# Residue swaps in an antibody Fv against a putative pterin-4-alpha-carbinolamine dehydratase

Target, from *Thermosynechococcus vestitus*: MAERLSPADIEAQLANLPGWKQVGDRLEQTFTFKDFLGSIAFVNRLVDPAEQAGHHPDLSISWNRVTVCLTTHDVGGITQKDIDLAKVISNLAVV

Starting Fv: VH: QVQLVQSGAEVKKPGASVKVSCKAFGYNFTDHLIHWVRQAPGQGLEWVGWIFPDTGMTNYAQKFQGRVTMTRDTSISTAYMELSRLRSDDTAVYYCARLDLQNPDKNIWGQGTMVTVSS VL: DIQMTQSPSSVSASVGDRVTIACRASESIIGYVNWYQQRPGKAPQLLIYAADDLASGVPSRFSGSGSGTDFTLTINSLQPEDFATYYCQQYLGSGWTFGGGTKLEIK

Co-folded model of the target and the binder:
């Protein structure tokens, strides 16, 4: 069972996650692309990593922007699974 | 100085496995994906997959799924690509590469490792 | 997978010539195209990223253009060191795919 990170642990981890922020019980970042096709392509790049991790983000697509939200629903907060996937997602973002 | 240094050439028989190493210098190894790309003699480039060294997560091209395993040892900043059940058409130069889309002038390729599969 | 079709497969040209190499994607890749130069026995080297941005240290005689599915690499005033093989590569999809390459030979 994944363990909920403390607020101090989350803040320390965010120092190594440029562009990510904590919003309540979740991590959040918005990625911006040239157009809708770029947004959809980015979302498709996340499929295999999310399936491999057994951990899936909440996604909101608004034209050329994709907001990625990560939380561990089982424990109602942020875990290392969220942090690890956020790092991978940042590497898959294309600017 | 940022660089990727690969292990030496290998000669293998069909059915064997090969494990190529790629040691990173001059940057934080866990921060960036490592891609593997191969090139058969006289032919074009073919992507094999990537590994994210921090977590060990991998993504393989469909052609190699089931035969390739990518691993890493973060204590020595080294990525590995192992290809099993080798056949003659696996003969190629295997490259590791770091693509940094935010700093494209820091795209770094290893020198390549020749793997020859012959009976 | 996104297929990258590159043409021509080879071109013969003289120093000072203008050369254009084309690359077509099987579906829109927007502008997520790299171009590489590869000399015999060497690893590929990045020339162009994001369809039209020059990598650091690349001479201005190289340029890239295109969007959607059709992309070009242009070399203005060919120099002796430009005789090499050139590859396009998409990086929009979940994995990389490369064009088949264009070998640029001295006439």
């Amino acid at each position: 069972m994944a363990e909920r990170l403390s607020p101090a642990d989350i803040e320390a981890q965010l120092a190594n996650l440029p562009g990510w922020k904590q919003v309540g019980d979740r991590l959040e970042q918005t990625f911006t692309f040239k157009d809708f096709l770029g947004s959809i392509a980015f979302v498709n790049r996340l499929v295999d990593p999310a399936e491999q991790a057994g951990h899936h983000p909440d996604l909101s697509i608004s034209w050329n922007r994709v907001t990625v939200c990560l939380t561990t629903h089982d424990v109602g907060g942020i875990t290392q699974k969220d942090i690890d996937l956020a790092k991978v997602i940042s590497n898959l973002a294309v600017v | 100085q940022v660089q990727l240094v690969q292990s030496g050439a290998e000669v293998k028989k069909p059915g064997a496995s090969v494990k190529v190493s790629c040691k990173a210098f001059g940057y934080n190894f866990t921060d960036h994906l490592i891609h593997w790309v191969r090139q058969a003699p006289g032919q074009g480039l073919e992507w094999v997959g990537w590994i994210f060294p921090d977590t060990g997560m991998t993504n393989y091209a469909q052609k190699f799924q089931g035969r390739v395993t990518m691993t890493r040892d973060t204590s020595i900043s080294t990525a590995y690509m192992e290809l099993s059940r080798l056949r003659s058409d696996d003969t190629a130069v295997y490259y590791c590469a770091r693509l940094d889309l935010q700093n494209p002038d820091k795209n770094i390729w290893g020198q390549g490792t020749m793997v020859t599969v012959s009976s | 997978d996104i297929q990258m079709t590159q043409s021509p497969s080879s071109v013969s040209a003289s120093v000072g010539d203008r050369v254009t190499i084309a690359c077509r994607a099987s579906e829109s890749i927007i502008g997520y195209v790299n171009w590489y130069q590869q000399r015999p026995g060497k690893a590929p080297q990045l020339l162009i990223y994001a369809a039209d941005d020059l990598a650091s240290g690349v001479p201005s005689r190289f340029s890239g253009s295109g969007s959607g599915t059709d992309f070009t690499l242009t070399i203005n005033s060919l120099q002796p060191e430009d005789f090499a093989t050139y590859y396009c590569q998409q990086y929009l999809g979940s994995g990389w795919t490369f064009g088949g390459g264009t070998k640029l030979e001295i006439k």

The site is largely helical. Heavy-chain loops meet target Pro49, Gln52, Ala53 and residues from Asp84 to Val94, while light-chain loops reach target Leu37, Ala41, Arg45 and Val94. Numbering is sequential along each chain.

No Fv described here has been made or assayed; all structures and binding effects are predictions. Each round applies script-chosen swaps to the baseline, the best design so far.

## Round 1: light-chain p.Leu92Tyr

The p.Leu92Tyr variant's predicted binding parallels the baseline, which stays. Like leucine, this CDR-L3 tyrosine rests on target Ala41 and hydrogen-bonds through its backbone to target Arg45, so the ring appears to add little.

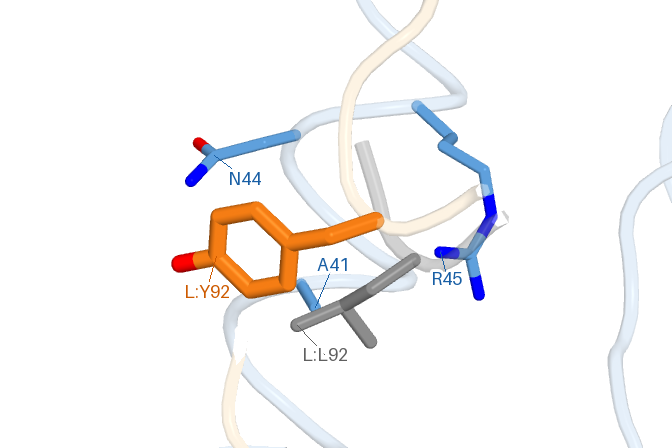
Light-chain p.Leu92Tyr, with the old side chain gray, the new one orange, and target Ala41, Asn44 and Arg45 blue. Dashes in these pictures mark polar contacts in a single prediction; the text goes by what most predictions agree on, which may be fewer bonds.

## Round 2: light-chain p.Leu92Pro

Predicted affinity for p.Leu92Pro is greatly improved, and the swap is kept. Proline gives up both of leucine's contacts and makes no lasting one itself. Elsewhere, the heavy-chain Leu33 backbone gains a hydrogen bond to target Asn91, and light-chain Ile30 moves from target Leu37 to Ile40. Proline restricts the backbone, so it may act by shaping CDR-L3.

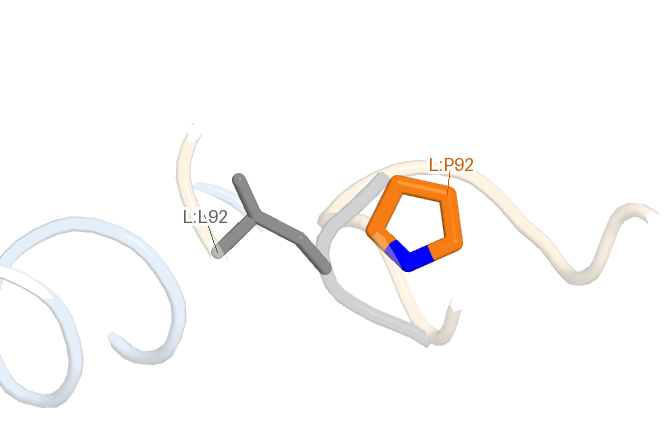
Light-chain p.Leu92Pro, with the old binder overlaid on the new pose and no target residue near enough to draw.

## Round 3: light-chain p.Asp52Glu

The p.Asp52Glu swap is neutral for modelled binding and is dropped. Glutamate preserves the salt bridge from CDR-L2 to target Lys34 and adds packing against it, suggesting that either acid serves.

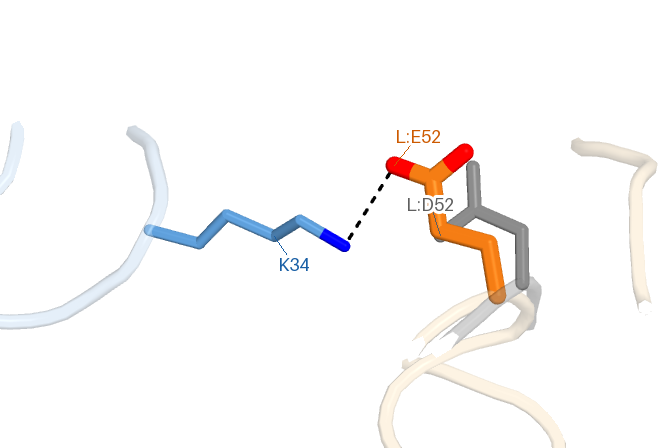
Light-chain p.Asp52Glu beside target Lys34.

## Round 4: heavy-chain p.Thr55Ile

The prediction for p.Thr55Ile is slightly enhanced binding, and it becomes the baseline. Both CDR-H2 side chains lie against target Asp84. Isoleucine's larger hydrocarbon surface may fit a little more snugly, although it gains no new partner.

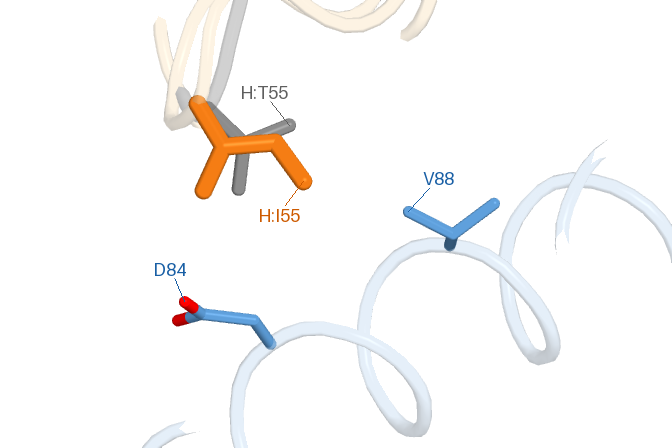
Heavy-chain p.Thr55Ile with target Asp84 and Val88.

## Round 5: light-chain p.Tyr32Lys

The p.Tyr32Lys variant is expected to bind worse and is discarded. The CDR-L1 tyrosine covers target Asp35, Leu37 and Gly38, hydrogen-bonding to Asp35 and the Gly38 backbone. Lysine offers only a salt bridge to Asp35, which apparently cannot replace the ring's broad contact.

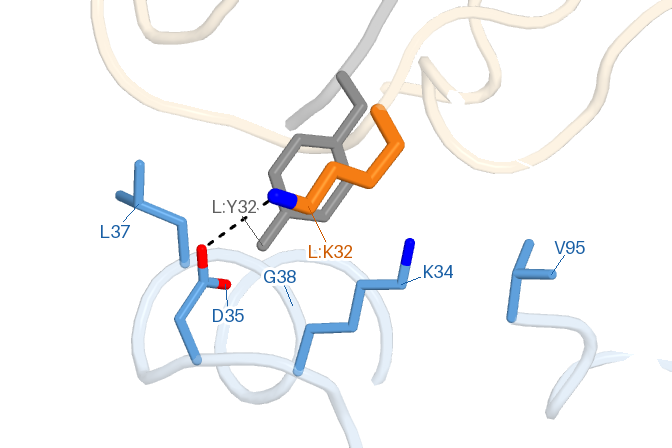
Light-chain p.Tyr32Lys with target Asp35, Leu37 and Gly38.

## Round 6: heavy-chain p.Thr58Leu and p.Gln102Ile

The variant with p.Thr58Leu and p.Gln102Ile underperforms the baseline in predicted binding, so neither is kept. CDR-H2 position 58 retains its backbone hydrogen bond to target Gln52. CDR-H3 position 102 trades a hydrogen bond to the target Ala93 backbone for contact with target Val94, and heavy-chain Trp50 leaves target Pro49 and Leu92. Either swap could be responsible.

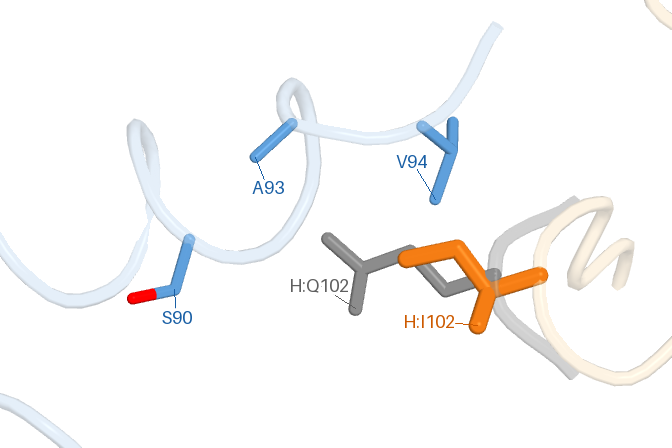
Heavy-chain p.Gln102Ile with target Ser90, Ala93 and Val94.

## Round 7: light-chain p.Gly95Tyr

Computed affinity for p.Gly95Tyr is essentially unaltered, and glycine stays. In CDR-L3, glycine has no stable target contact, whereas tyrosine hydrogen-bonds to target Asp48. Heavy-chain Trp50 loses contact with target Pro49, possibly offsetting that gain.

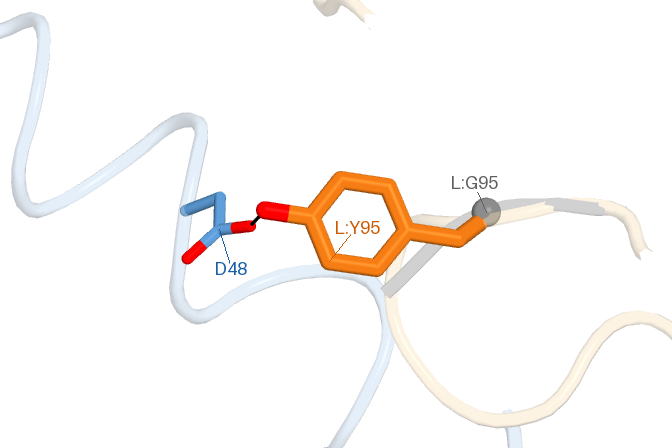
Light-chain p.Gly95Tyr beside target Asp48.

## Round 8: heavy-chain p.Ile55Lys and light-chain p.Asn34Glu

Together, p.Ile55Lys and p.Asn34Glu help predicted binding, and both enter the baseline. Lysine keeps isoleucine's packing against target Asp84 and adds a salt bridge to it. CDR-L1 position 34 makes no persistent target contact before or after. In CDR-H3, heavy-chain Asp100 now meets target Val94, and heavy-chain Leu101 forms a backbone-to-backbone hydrogen bond with it. This round alone cannot apportion the credit.

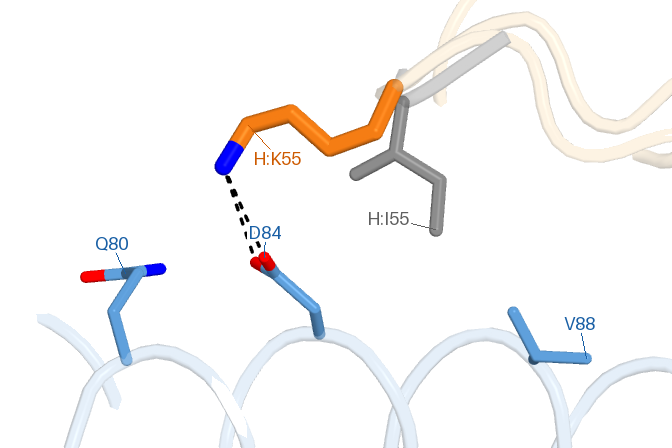
Heavy-chain p.Ile55Lys with target Gln80, Asp84 and Val88.

## Round 9: heavy-chain p.Leu33His and p.Asp100Arg

The variant with p.Leu33His and p.Asp100Arg is predicted to bind far worse and is rejected. The CDR-H1 histidine touches target Asn91 and Leu92 but lacks leucine's backbone hydrogen bond to Asn91. Arginine loses aspartate's contact with target Val94. The heavy-chain Lys55 salt bridge and Leu101 backbone bond also vanish, suggesting a wider disturbance that cannot be assigned to one swap.

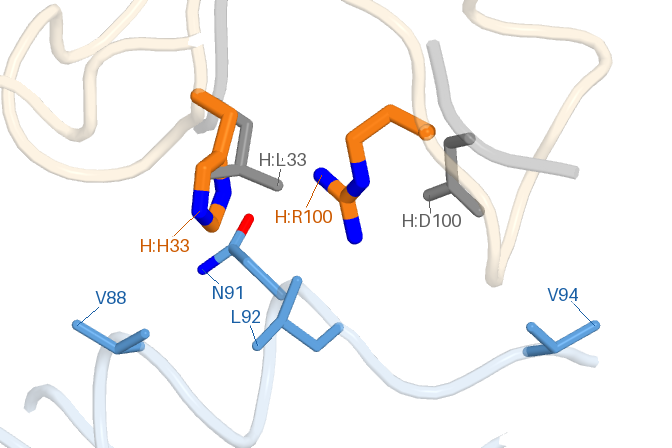
Heavy-chain p.Leu33His and p.Asp100Arg with target Val88, Asn91, Leu92 and Val94.

## Round 10: light-chain p.Asp52Tyr

In modelled binding, p.Asp52Tyr underperforms the baseline and is dropped. Aspartate forms a salt bridge with target Lys34, which tyrosine merely grazes. The light-chain Ala50 backbone also loses its hydrogen bond to that lysine. Since glutamate is tolerated, negative charge seems to be what matters here.

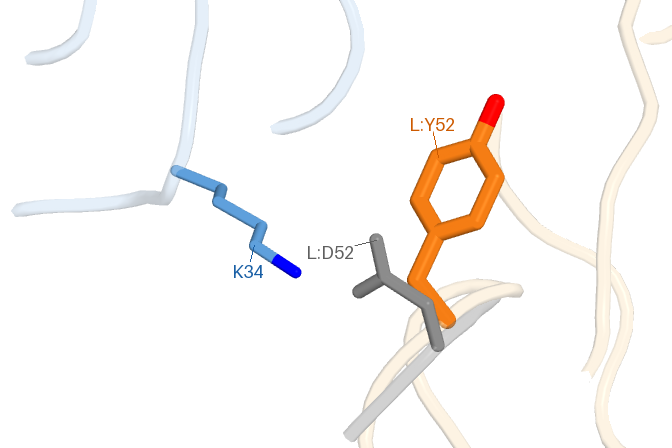
Light-chain p.Asp52Tyr beside target Lys34.

## Round 11: heavy-chain p.Phe52Leu and p.Lys55Ile

With p.Phe52Leu and p.Lys55Ile, predicted affinity is about unaltered, and the baseline stands. In CDR-H2, leucine keeps phenylalanine's contacts with target Lys87 and Val88 but not Asn91. Isoleucine touches target Asp84 without a salt bridge. Heavy-chain Asp54 no longer sits near the like-charged Asp84, which may compensate.

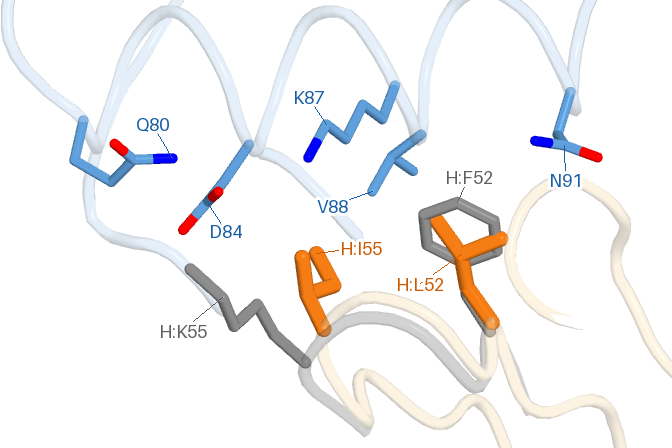
Heavy-chain p.Phe52Leu and p.Lys55Ile with target Asp84, Lys87, Val88 and Asn91.

## Round 12: heavy-chain p.Asp100Leu

The p.Asp100Leu swap is neutral for computed binding and is not retained. Leucine loses aspartate's contact with target Val94, while the heavy-chain Leu101 backbone bond shifts from target Val94 to Val95. CDR-H3 seems able to hold the target's C-terminus in more than one way.

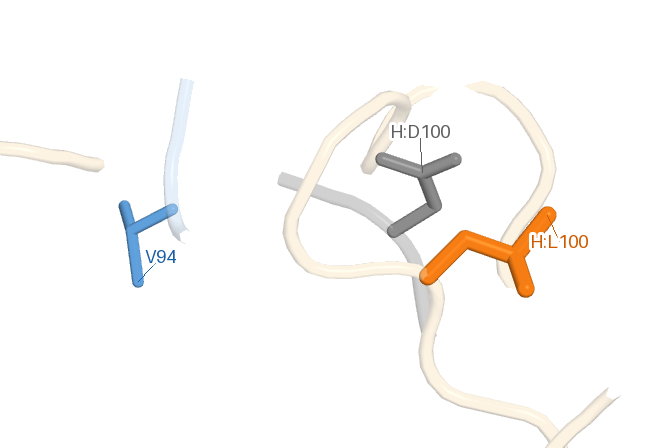
Heavy-chain p.Asp100Leu beside target Val94.

## Round 13: light-chain p.Gly31Val

The prediction for p.Gly31Val is no appreciable effect on binding, so glycine remains. In CDR-L1, glycine only brushes target Leu37 and Ala41, whereas valine settles against Ala41. Neighbouring light-chain Tyr32 loses contact with target Gly38, perhaps cancelling the benefit.

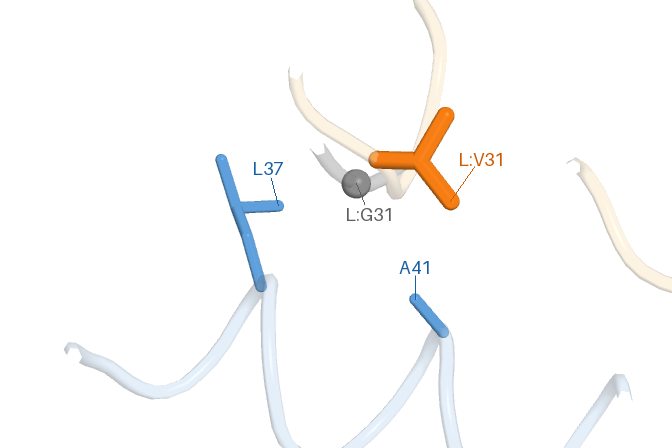
Light-chain p.Gly31Val with target Leu37 and Ala41.

## Round 14: heavy-chain p.Lys55Ile

The p.Lys55Ile variant is expected to bind about as well, and lysine stays. Isoleucine keeps the packing against target Asp84 but forfeits the salt bridge, which therefore looks dispensable. Because this variant retains light-chain Glu34, that residue may account for much of the round 8 gain, though no direct contact explains how.

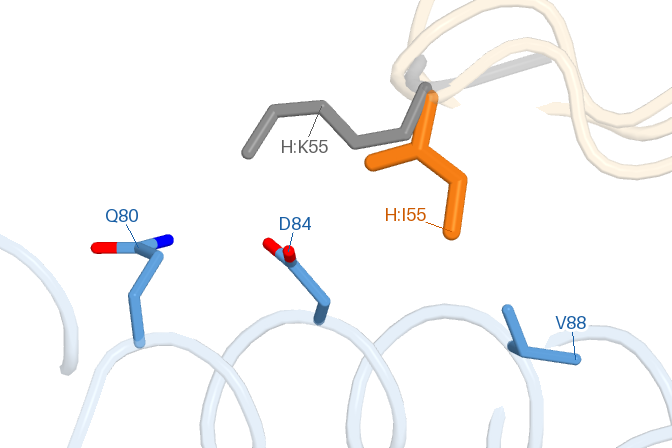
Heavy-chain p.Lys55Ile with target Gln80, Asp84 and Val88.

## Round 15: heavy-chain p.Leu101Trp and light-chain p.Tyr32Trp

The variant with p.Leu101Trp and p.Tyr32Trp falls below the baseline in predicted binding and is set aside. Heavy-chain position 101 abandons its backbone bond with target Val94 and its contact with Val95, meeting target Pro18, Ser90 and Asn91 instead. Light-chain Trp32 keeps tyrosine's contacts and adds target Phe33 and Val95. Displacement of CDR-H3 is a plausible cause, but neither swap is tested alone.

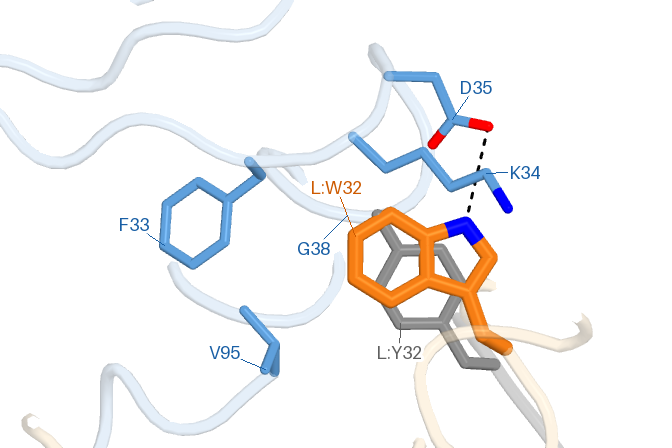
Light-chain p.Tyr32Trp with target Phe33, Lys34, Asp35, Gly38 and Val95.

## Round 16: light-chain p.Ala50Thr

Modelled affinity for p.Ala50Thr is effectively unaltered, and alanine stays. Both CDR-L2 residues hydrogen-bond to target Lys34 through the backbone, which probably explains why this modest side-chain change matters little.

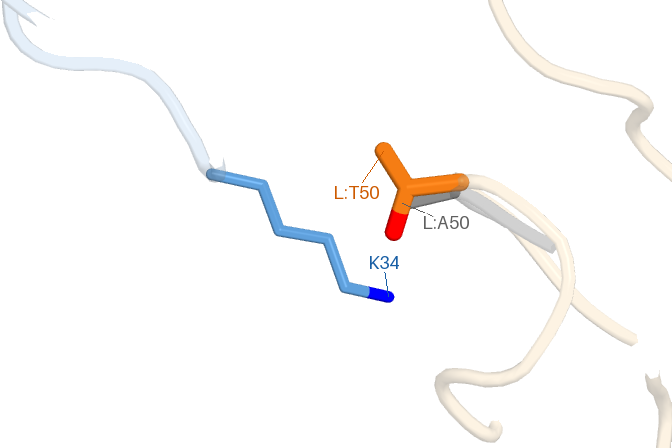
Light-chain p.Ala50Thr beside target Lys34.

## Round 17: light-chain p.Tyr32Glu

The p.Tyr32Glu swap severely hurts predicted binding and is rejected. Tyrosine's packing against target Lys34, Asp35 and Gly38 disappears, as does its hydrogen bond to Asp35. Glutamate touches target Val95 but brings a negative charge close to Asp35. Repulsion added to the loss of the ring could explain why the penalty exceeds lysine's.

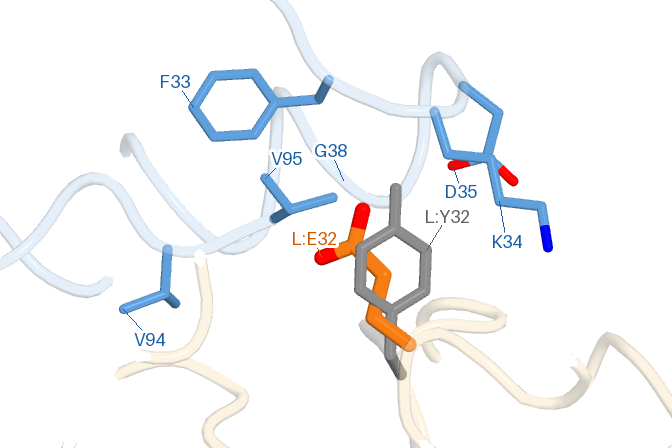
Light-chain p.Tyr32Glu with target Lys34, Asp35, Gly38 and Val95.

## Final design: heavy-chain p.Thr55Lys, light-chain p.Asn34Glu and p.Leu92Pro

The best design is the round 8 baseline, which is predicted to bind far better than the starting Fv, with a confidently modelled interface.

Final Fv: VH: QVQLVQSGAEVKKPGASVKVSCKAFGYNFTDHLIHWVRQAPGQGLEWVGWIFPDKGMTNYAQKFQGRVTMTRDTSISTAYMELSRLRSDDTAVYYCARLDLQNPDKNIWGQGTMVTVSS VL: DIQMTQSPSSVSASVGDRVTIACRASESIIGYVEWYQQRPGKAPQLLIYAADDLASGVPSRFSGSGSGTDFTLTINSLQPEDFATYYCQQYPGSGWTFGGGTKLEIK

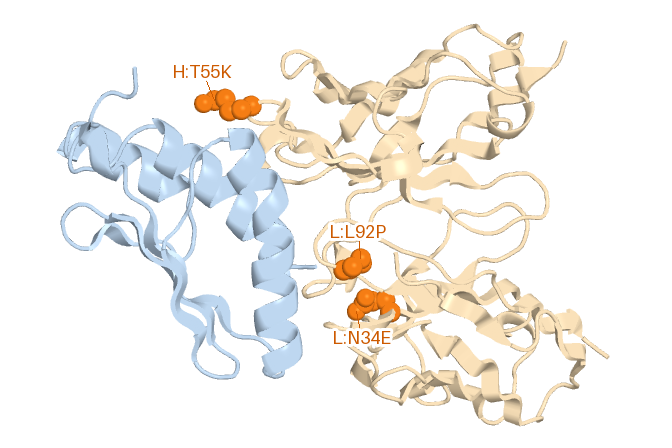
The final complex, with the target pale blue, the binder pale orange and side chains that differ from the start as orange spheres.

## What the target wants from a binder

On the light chain, the predictions favor tyrosine at position 32, covering target Lys34, Asp35 and Gly38, and an acid at position 52 to pair with target Lys34. Light-chain Pro92 gives the largest predicted gain, apparently indirectly, and light-chain Glu34 may also help without touching the target.

On the heavy chain, the favored models place hydrophobic Trp50, Phe52 and Met57 over target Pro49, Val88 and Leu92, while heavy-chain Asp54 pairs with target Lys87. Heavy-chain position 55 accepts isoleucine or lysine. The backbones of heavy-chain Asp31 and Leu33 bond to target Asn91, that of Thr58 to target Gln52, and that of Leu101 to target Val94.

The predictions argue against either charge at light-chain 32 and against losing the acid at light-chain 52. They also disfavor, as pairs, heavy-chain His33 with Arg100, heavy-chain Leu58 with Ile102, and heavy-chain Trp101 with light-chain Trp32. An extra contact alone, as at light-chain 31 or 95, brings no predicted gain.